# Tuning a helical minibinder against an ABM domain protein

The target was a protein from Silvanigrellaceae containing an ABM (antibiotic biosynthesis monooxygenase) domain. Its site comprised a mostly helical stretch from Gln82 to His95, the loop residues Phe105 and Pro106, and the strand that follows, including Ile108.

Target sequence: MTNNTVLSDIYNVAKPGKEILAVFAKVKVIPGNEQFFKEEMAKIVPLTLNEEGAYCYILHESLDDKSEFTLYEQWESEEHLQAHLSSAHMNQFFHAVKDIMQTGFPEIKTYKNII

Starting binder: MSPEELLEFLKEQYSRNSKPQFSLAFGVIVDDAGADLDELEKVAEESKDEEIRRIAKFVKLFMKNNQ

Computed backbone of the complex, before any changes:
């Protein structure tokens, strides 16, 4: 087996200069559901990082509002992001969490790197 | 719900949401509708409405990933 797992070992961070699709997904949960949301995310993070074209998939919690989270992602292409969003683990995840989100959907914005 | 009715609903959802948001919601929508995905894809591909024809690729990808 490889070396000890550290945070850097669970990330697929693109090298400088490589074209990637960056994604920021913002979620606000109904207050009181924060731990449940984090537990459901923990189920999909390792599965997502094993997907083809997944470079980065990191959940952040807001320091200002404990009900708010931002997921930062990097994908090799829009097609890889599309395959991710239609995957079985993402379908199971959204079934589990759609009713505990304040807006019903994550706010999802996509970017291309320019530097 | 008929395939045609479900496709009109999906078309409305696609027009109201970003592509990633629609992609995430697609599976829950077709699951809740109890959709026959093979039939849904066929009806979508045969539609004269270009927007509905675009939905066929979401059906196909979802079937591929959720068998």
């Amino acid at each position: 087996m490889t070396n000890n797992t550290v945070l850097s070992d669970i990330y697929n961070v693109a090298k400088p200069g490589k074209e990637i699709l960056a994604v920021f997904a913002k979620v606000k949960v109904i207050p009181g559901n924060e731990q449940f949301f984090k537990e459901e995310m923990a189920k999909i993070v390792p599965l997502t990082l094993n997907e083809e074209g997944a470079y980065c998939y990191i959940l952040h919690e807001s320091l200002d509002d404990k009900s708010e989270f931002t997921l930062y992602e990097q994908w090799e292409s829009e097609e890889h992001l599309q395959a991710h969003l239609s995957s079985a683990h993402m379908n199971q995840f959204f079934h589990a969490v759609k009713d505990i989100m304040q807006t019903g959907f994550p706010e999802i914005k996509t970017y291309k790197n320019i530097i | 719900m008929s395939p045609e009715e479900l496709l009109e609903f999906l078309k409305e959802q696609y027009s109201r949401n970003s592509k990633p948001q629609f992609s995430l919601a697609f599976g829950v929508i077709v699951d809740d509708a109890g959709a026959d995905l093979d039939e849904l894809e066929k009806v979508a591909e045969e539609s004269k409405d270009e927007e509905i024809r675009r939905i066929a690729k979401f059906v196909k990808l979802f079937m591929k990933n959720n068998q």

The binder had 67 residues, so any higher residue number belongs to the target. It met the site mainly through its second helix, including Leu24, Val28 and Asp31, and its fourth, including Leu61 to Asn66. All structures and outcomes here were computed by structure prediction, and none was measured in an assay.

## 1. Pro20Lys, Ala25Val, Asp31Gly and Leu61Met

In the starting binder, Pro20 rested on the target's Ile108, Ala25 on Phe105, and Leu61 on Gln82 and Ser86, while Asp31 hydrogen-bonded to Asn91 and His95. The mutant was a much poorer predicted binder and could not be placed reliably. Glycine cannot make aspartate's side-chain hydrogen bonds, but any of the edits could have contributed.

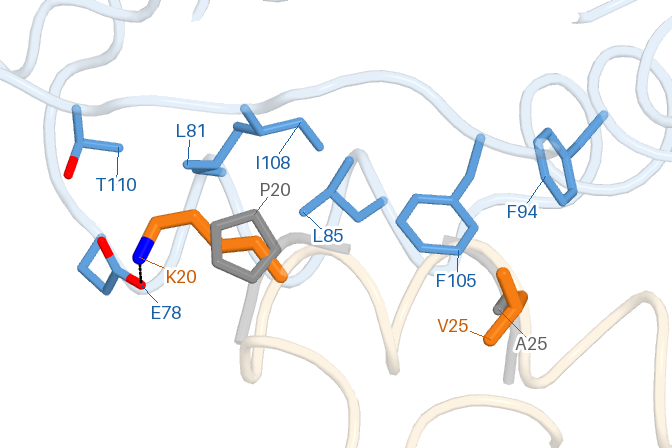
Pro20Lys and Ala25Val near the target's Leu85, Phe105 and Ile108, with old side chains gray, new ones orange and target residues blue. Only one of the repeated predictions is pictured each time, with dashes for its possible hydrogen bonds; some don't hold up in repeat predictions, and the text doesn't count them.

## 2. Lys19Arg and Asn65Thr

The binder's Lys19 formed a salt bridge with Glu78, and Asn65 hydrogen-bonded to Ser86. Predicted affinity was lower with these edits. Arg19 kept the bridge and also reached Gln82, while Thr65 touched Ala83 and bonded to the backbones of Ser86 and Ala88. These contacts offered no obvious reason for the decline.

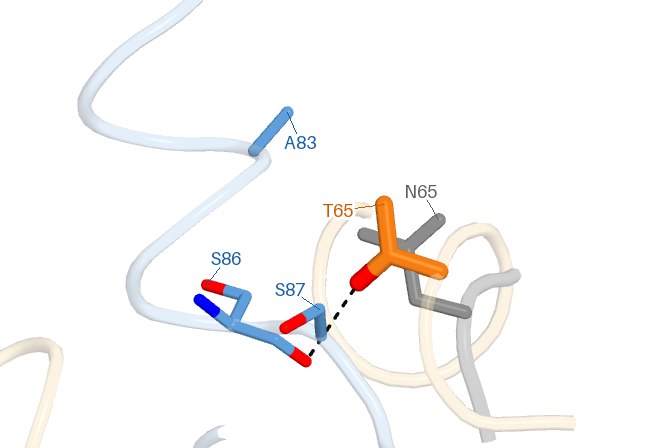
Asn65Thr beside the target's Ala83, Ser86 and Ser87.

## 3. Val28Leu and Phe58Trp

Val28 lay against the target's Phe94, His95 and Lys98, with a backbone hydrogen bond to Asn91, and Phe58 only grazed Gln82. Predicted binding became much weaker. Leu28 kept the same neighbors but lost the hydrogen bond, and Trp58 leaned on Gln82. Either larger side chain may have pushed the binder out of its close fit.

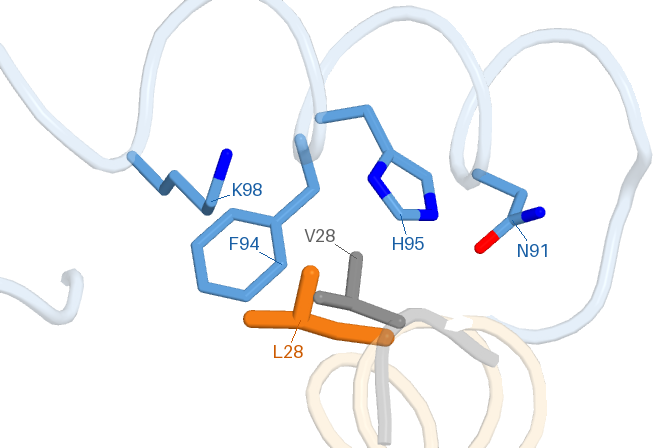
Val28Leu among the target's Asn91, Phe94, His95 and Lys98.

## 4. Pro20Gly, Leu24Arg, Leu61Val and Phe62Met

Leu24 sat in a hydrophobic patch formed by the target's Leu85, Met90, Phe94 and Pro106. Pro20 touched Ile108, Leu61 touched Gln82 and Ser86, and Phe62 met Asn91. The combination was computed to be strongly unfavorable, and no dependable pose emerged. Burying a charged arginine in that patch was a plausible cause, though not an isolated one.

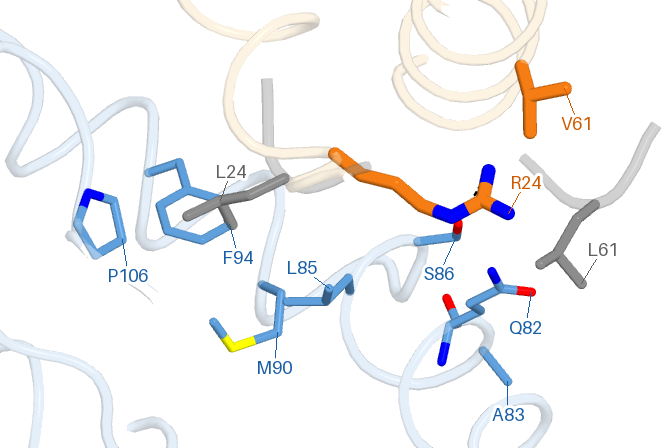
Leu24Arg and Leu61Val with the target's Gln82, Leu85, Ser86, Met90, Phe94 and Pro106.

## 5. Leu61Val and Asn65Gln

Both original residues faced the target's Ser86, Leu61 also touching Gln82 and Asn65 making a hydrogen bond. This mutant was predicted to bind more tightly and became the best design so far.

Val61 touched only Gln82, the longer Gln65 lay across Ala83 and Ser86, and Phe62 gained contact with Ser86. Better packing along this target helix may have outweighed the loss of hydrogen bonds from Asn65 and from the binder's Ser23 to Gln82. Valine at 61 was evidently acceptable in this pairing.

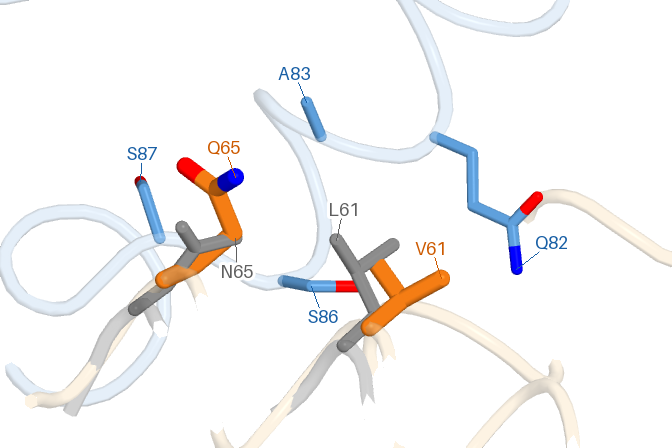
Asn65Gln and Leu61Val along the target's Gln82, Ala83, Ser86 and Ser87.

## 6. Ala25Tyr, Asp32Asn, Phe58Met and Phe62Ser

Ala25 touched the target's Phe105 and Phe62 covered Ser86 and Asn91, while Asp32 and Phe58 just brushed His95 and Gln82, respectively. Predicted affinity was far lower, and the binder adopted a different pose. Tyr25 met Leu85, Phe105 and Ile108, Asn32 met Phe94 and His95, and Met58 and Ser62 made little or no contact. Adding bulk on one helix while removing rings from the other probably upset the fit.

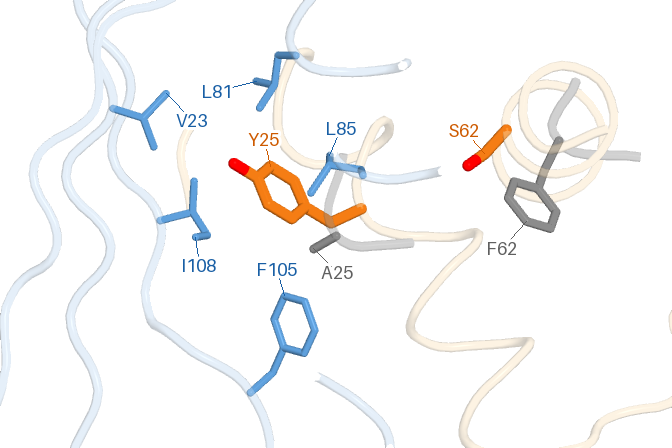
Ala25Tyr and Phe62Ser, with the old binder laid onto the new pose, near the target's Leu85, Phe105 and Ile108.

## 7. Phe9Ile, Gln13Glu, Ser23Ala and Ala25Gly

Phe9 and Gln13, in the binder's first helix, had no lasting target contact, whereas Ser23 touched Leu85 and Ala25 touched Phe105. Predicted binding was stronger, and all four edits were carried forward.

Ile9 and Glu13 stayed off the target. Ala23 remained on Leu85, Gly25 skimmed Phe94 and Phe105, and the binder's Gln21 gained contact with Phe105. Alanine may have suited a leucine neighbor better than a serine that had lost its hydrogen bond, and glycine may have made room for the aromatic rings. No edit could be credited alone.

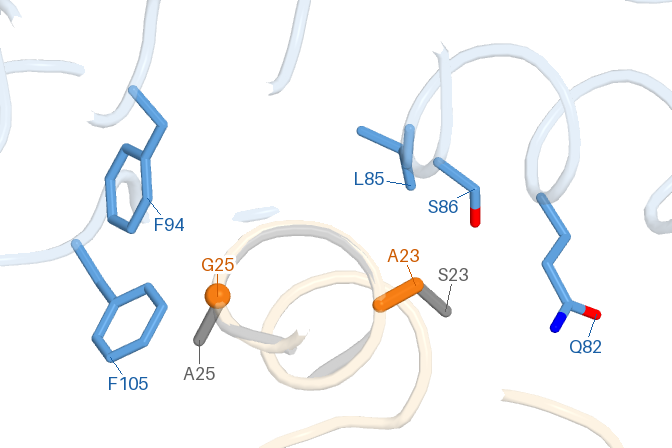
Ser23Ala and Ala25Gly facing the target's Leu85, Phe94 and Phe105.

## 8. Ala23Tyr, Leu24Lys, Gly25Val and Phe62Leu

Ala23, Leu24 and Gly25 together faced the target's Leu85, Phe94, Phe105 and Pro106, and Phe62 lay over Ser86 and Asn91. The mutant was predicted to bind far more weakly, with no trustworthy placement. A charge flanked by two enlarged side chains was probably too much for this nonpolar surface.

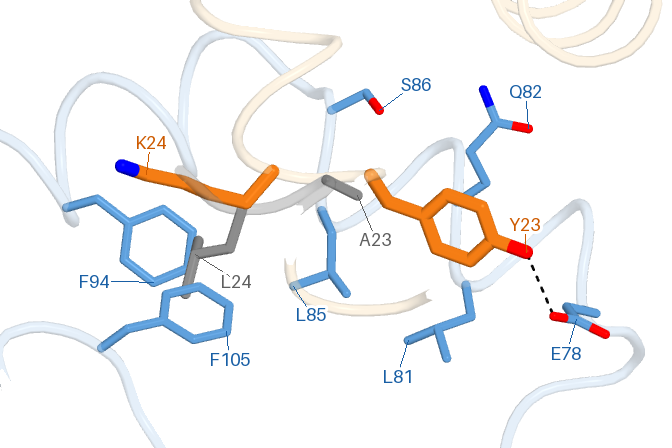
Ala23Tyr and Leu24Lys near the target's Gln82, Leu85, Phe94 and Phe105.

## 9. Ser15Ala and Glu41Leu

Neither Ser15, in the binder's first helix, nor Glu41, in its third, touched the target consistently. Predicted affinity was essentially unchanged, and the edits were not kept. Both replacements also stayed clear of the interface, which likely explains the indifference.

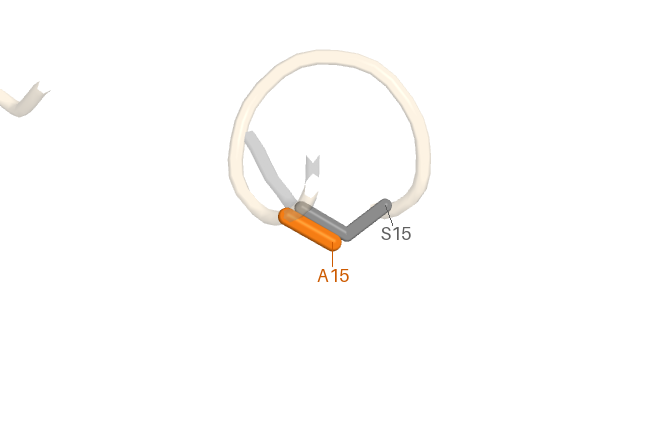
Ser15Ala, with no target residue close enough to be drawn.

## 10. Phe58Ile and Gln65Ala

In the best design so far, Phe58 rested on the target's Gln82, and Gln65 spanned Ala83 and Ser86. Changing the pair was computed to be unfavorable. Ile58 hardly reached Gln82, and Ala65 retained only Ser86, so the smaller side chains seemed to cover too little of the target helix.

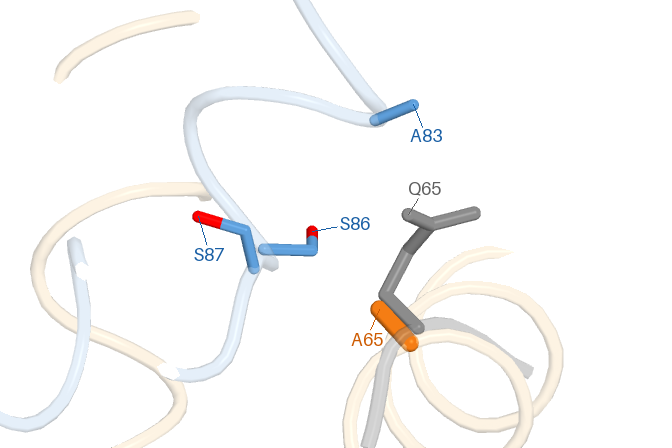
Gln65Ala next to the target's Ala83, Ser86 and Ser87.

## 11. Gly27Lys and Asp31His

Gly27 lay just within reach of the target's Asn91 and His95, the residues to which Asp31 hydrogen-bonded. The result was a far poorer predicted binder whose position was uncertain. Lysine may have lacked room, and histidine may have been unable to replace the carboxylate as a hydrogen-bond acceptor.

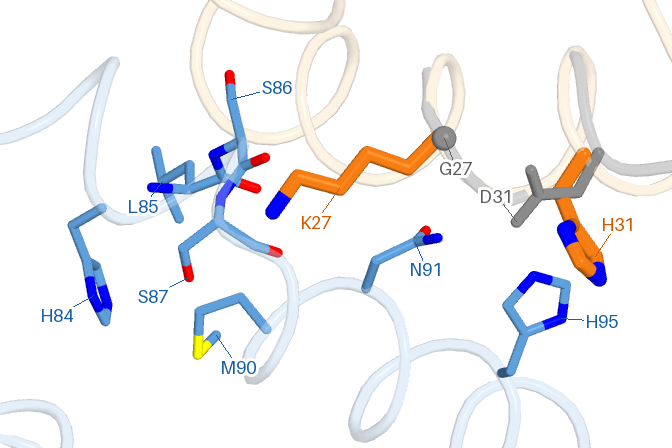
Asp31His and Gly27Lys, with the mutant laid onto the earlier design's pose, near the target's Met90, Asn91 and His95.

## 12. Ser18Asn and Gly27Trp

The binder's loop residue Ser18 grazed Ile108, and Gly27 passed close to Asn91 and His95. Predicted binding was much weaker, and the complex could not be modelled with confidence. This second failure with a large residue at 27 suggested that the helices met too closely there to admit one.

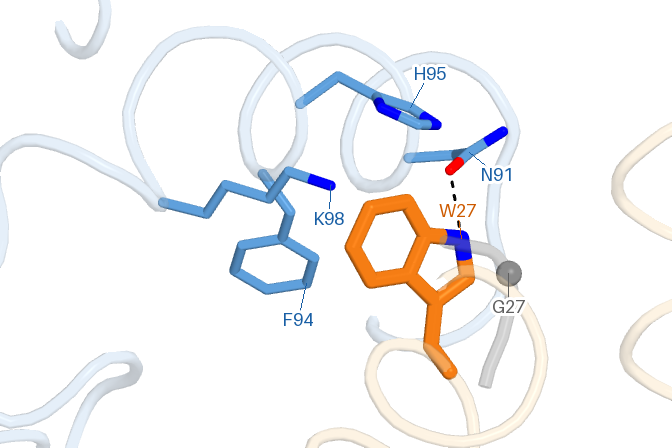
Gly27Trp by the target's Asn91, Phe94, His95 and Lys98.

## 13. Leu24Ala and Val61Ala

Leu24 contacted the target's Leu85, Phe94 and Pro106, and Val61 contacted Gln82. Predicted affinity fell sharply. Ala24 reached only Phe94, Ala61 scarcely met Ser86, and Val28 lost its backbone bond to Asn91. New polar contacts, including a salt bridge from the binder's Asp32 to Lys98, apparently could not make up for an underfilled hydrophobic patch.

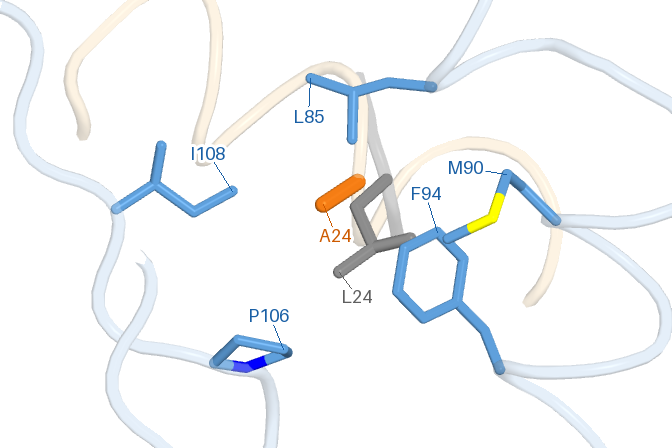
Leu24Ala amid the target's Leu85, Met90, Phe94, Pro106 and Ile108.

## 14. Leu24Ile and Asp32Gly

Leu24 occupied the same hydrophobic patch, while Asp32 made only glancing contact with His95. These edits were computed to be highly unfavorable. Ile24 kept leucine's partners and added Phe105 and Ile108, and Gly32 left the interface. However, Val28 lost its bond to Asn91 and Gln21 its contact with Phe105. Isoleucine's different branching may have shifted the binder helix, or glycine may have loosened it.

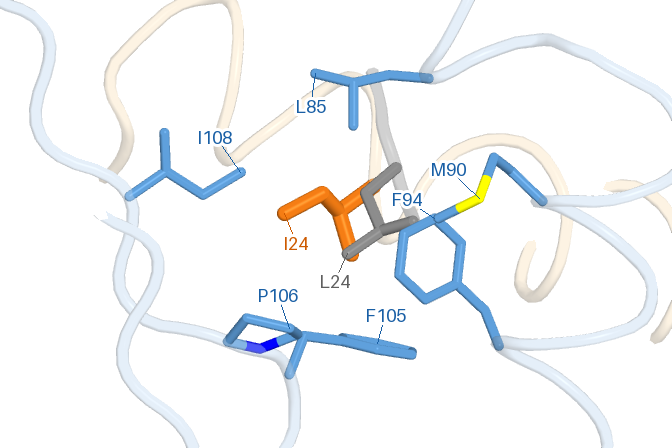
Leu24Ile with the target's Leu85, Phe94, Phe105, Pro106 and Ile108.

## 15. Gly25Tyr and Phe62Gln

Gly25 lay lightly against the target's Phe94 and Phe105, and Phe62 covered Ser86 and Asn91. The mutant was predicted to bind much more weakly. Tyr25 pressed on Phe105, and Gln62 bonded to the Ser86 backbone but left Asn91. Leu24 also lost Leu85, and Asp31 its hydrogen bond to His95, suggesting that the tyrosine had levered the second helix aside.

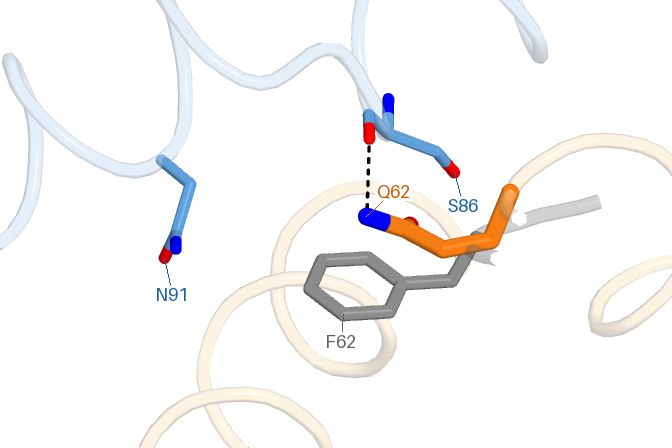
Phe62Gln beside the target's Ser86 and Asn91.

## 16. Asn17His and Phe26Leu

Asn17, in a binder loop, touched the target's Phe105, whereas Phe26, in the second helix, had no persistent target contact. Predicted affinity was higher, making this the best design so far. His17 stayed on Phe105 and Leu26 stayed off the target. An imidazole ring may suit an aromatic partner better than an amide does, but an effect of Leu26 on the binder's own packing was also possible.

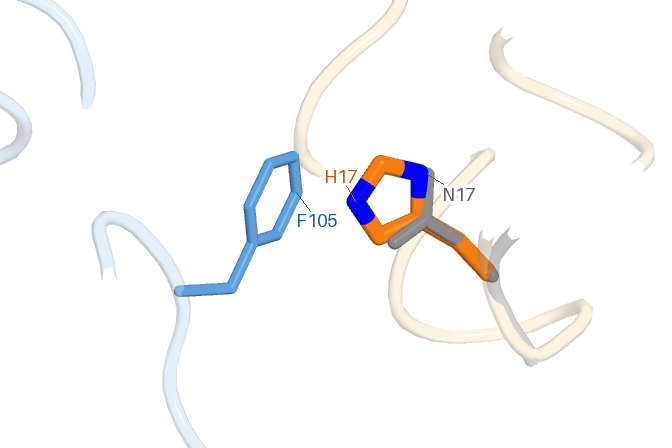
Asn17His against the target's Phe105.

## 17. Gly27Ser and Phe62Tyr

Both binder residues bordered the target's Asn91, Gly27 only lightly and Phe62 while also covering Ser86. Adding a hydroxyl-bearing side chain at each position gave a much poorer predicted binder. Ser27 hydrogen-bonded to Asn91, but Val28 and Asp31 lost their bonds to it, and Tyr62 retained only Ser86. Even serine may have crowded this spot, although the tyrosine could share the blame.

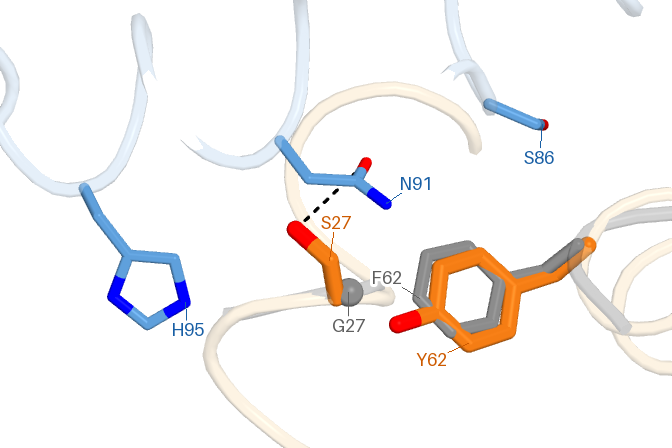
Phe62Tyr and Gly27Ser around the target's Ser86, Asn91 and His95.

## The resulting design

The best design overall was mutant 16, carrying Phe9Ile, Gln13Glu, Asn17His, Ser23Ala, Ala25Gly, Phe26Leu, Leu61Val and Asn65Gln. It was predicted to bind far more tightly than the starting binder, with a confidently modelled interface.

Final sequence: MSPEELLEILKEEYSRHSKPQFALGLGVIVDDAGADLDELEKVAEESKDEEIRRIAKFVKVFMKQNQ

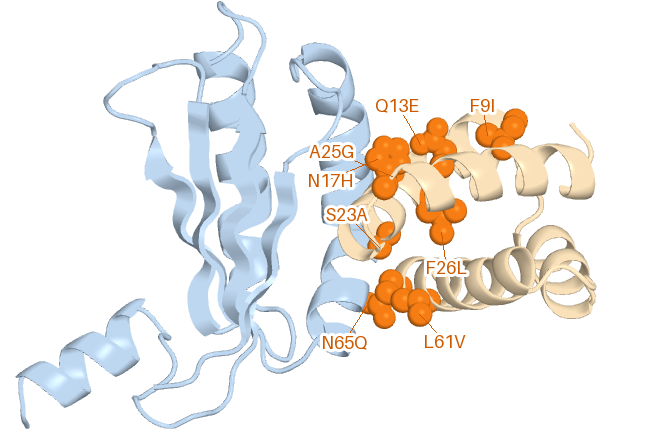
The final complex, with the target pale blue, the binder pale orange and side chains that differ from the start as orange spheres.

## What the target wants

Because edits always came in groups, preferences at single positions remain inferences. On the binder's second helix, the predictions favored leucine at 24 for the target's Leu85, Phe94 and Pro106, with small residues at 23 and 25. They favored glycine at 27, valine at 28 and aspartate at 31, an arrangement that preserved hydrogen bonds to Asn91 and His95. Nearby, His17, Pro20 and Gln21 covered the target's Phe105 to Ile108.

On the fourth helix, the predictions favored phenylalanine at 58 and 62, and valine at 61 paired with glutamine at 65, lying along the target from Gln82 to Asn91. The binder's Asn66, never edited, bonded to the Ser86 backbone.

The predictions disfavored mutants with a charged, smaller or differently branched residue at 24, bulk at 25, any of the side chains tried at 27, or a replacement for Asp31 or Phe62. New contacts were generally a poor trade when they disturbed the hydrophobic patch or the hydrogen bonds around Asn91.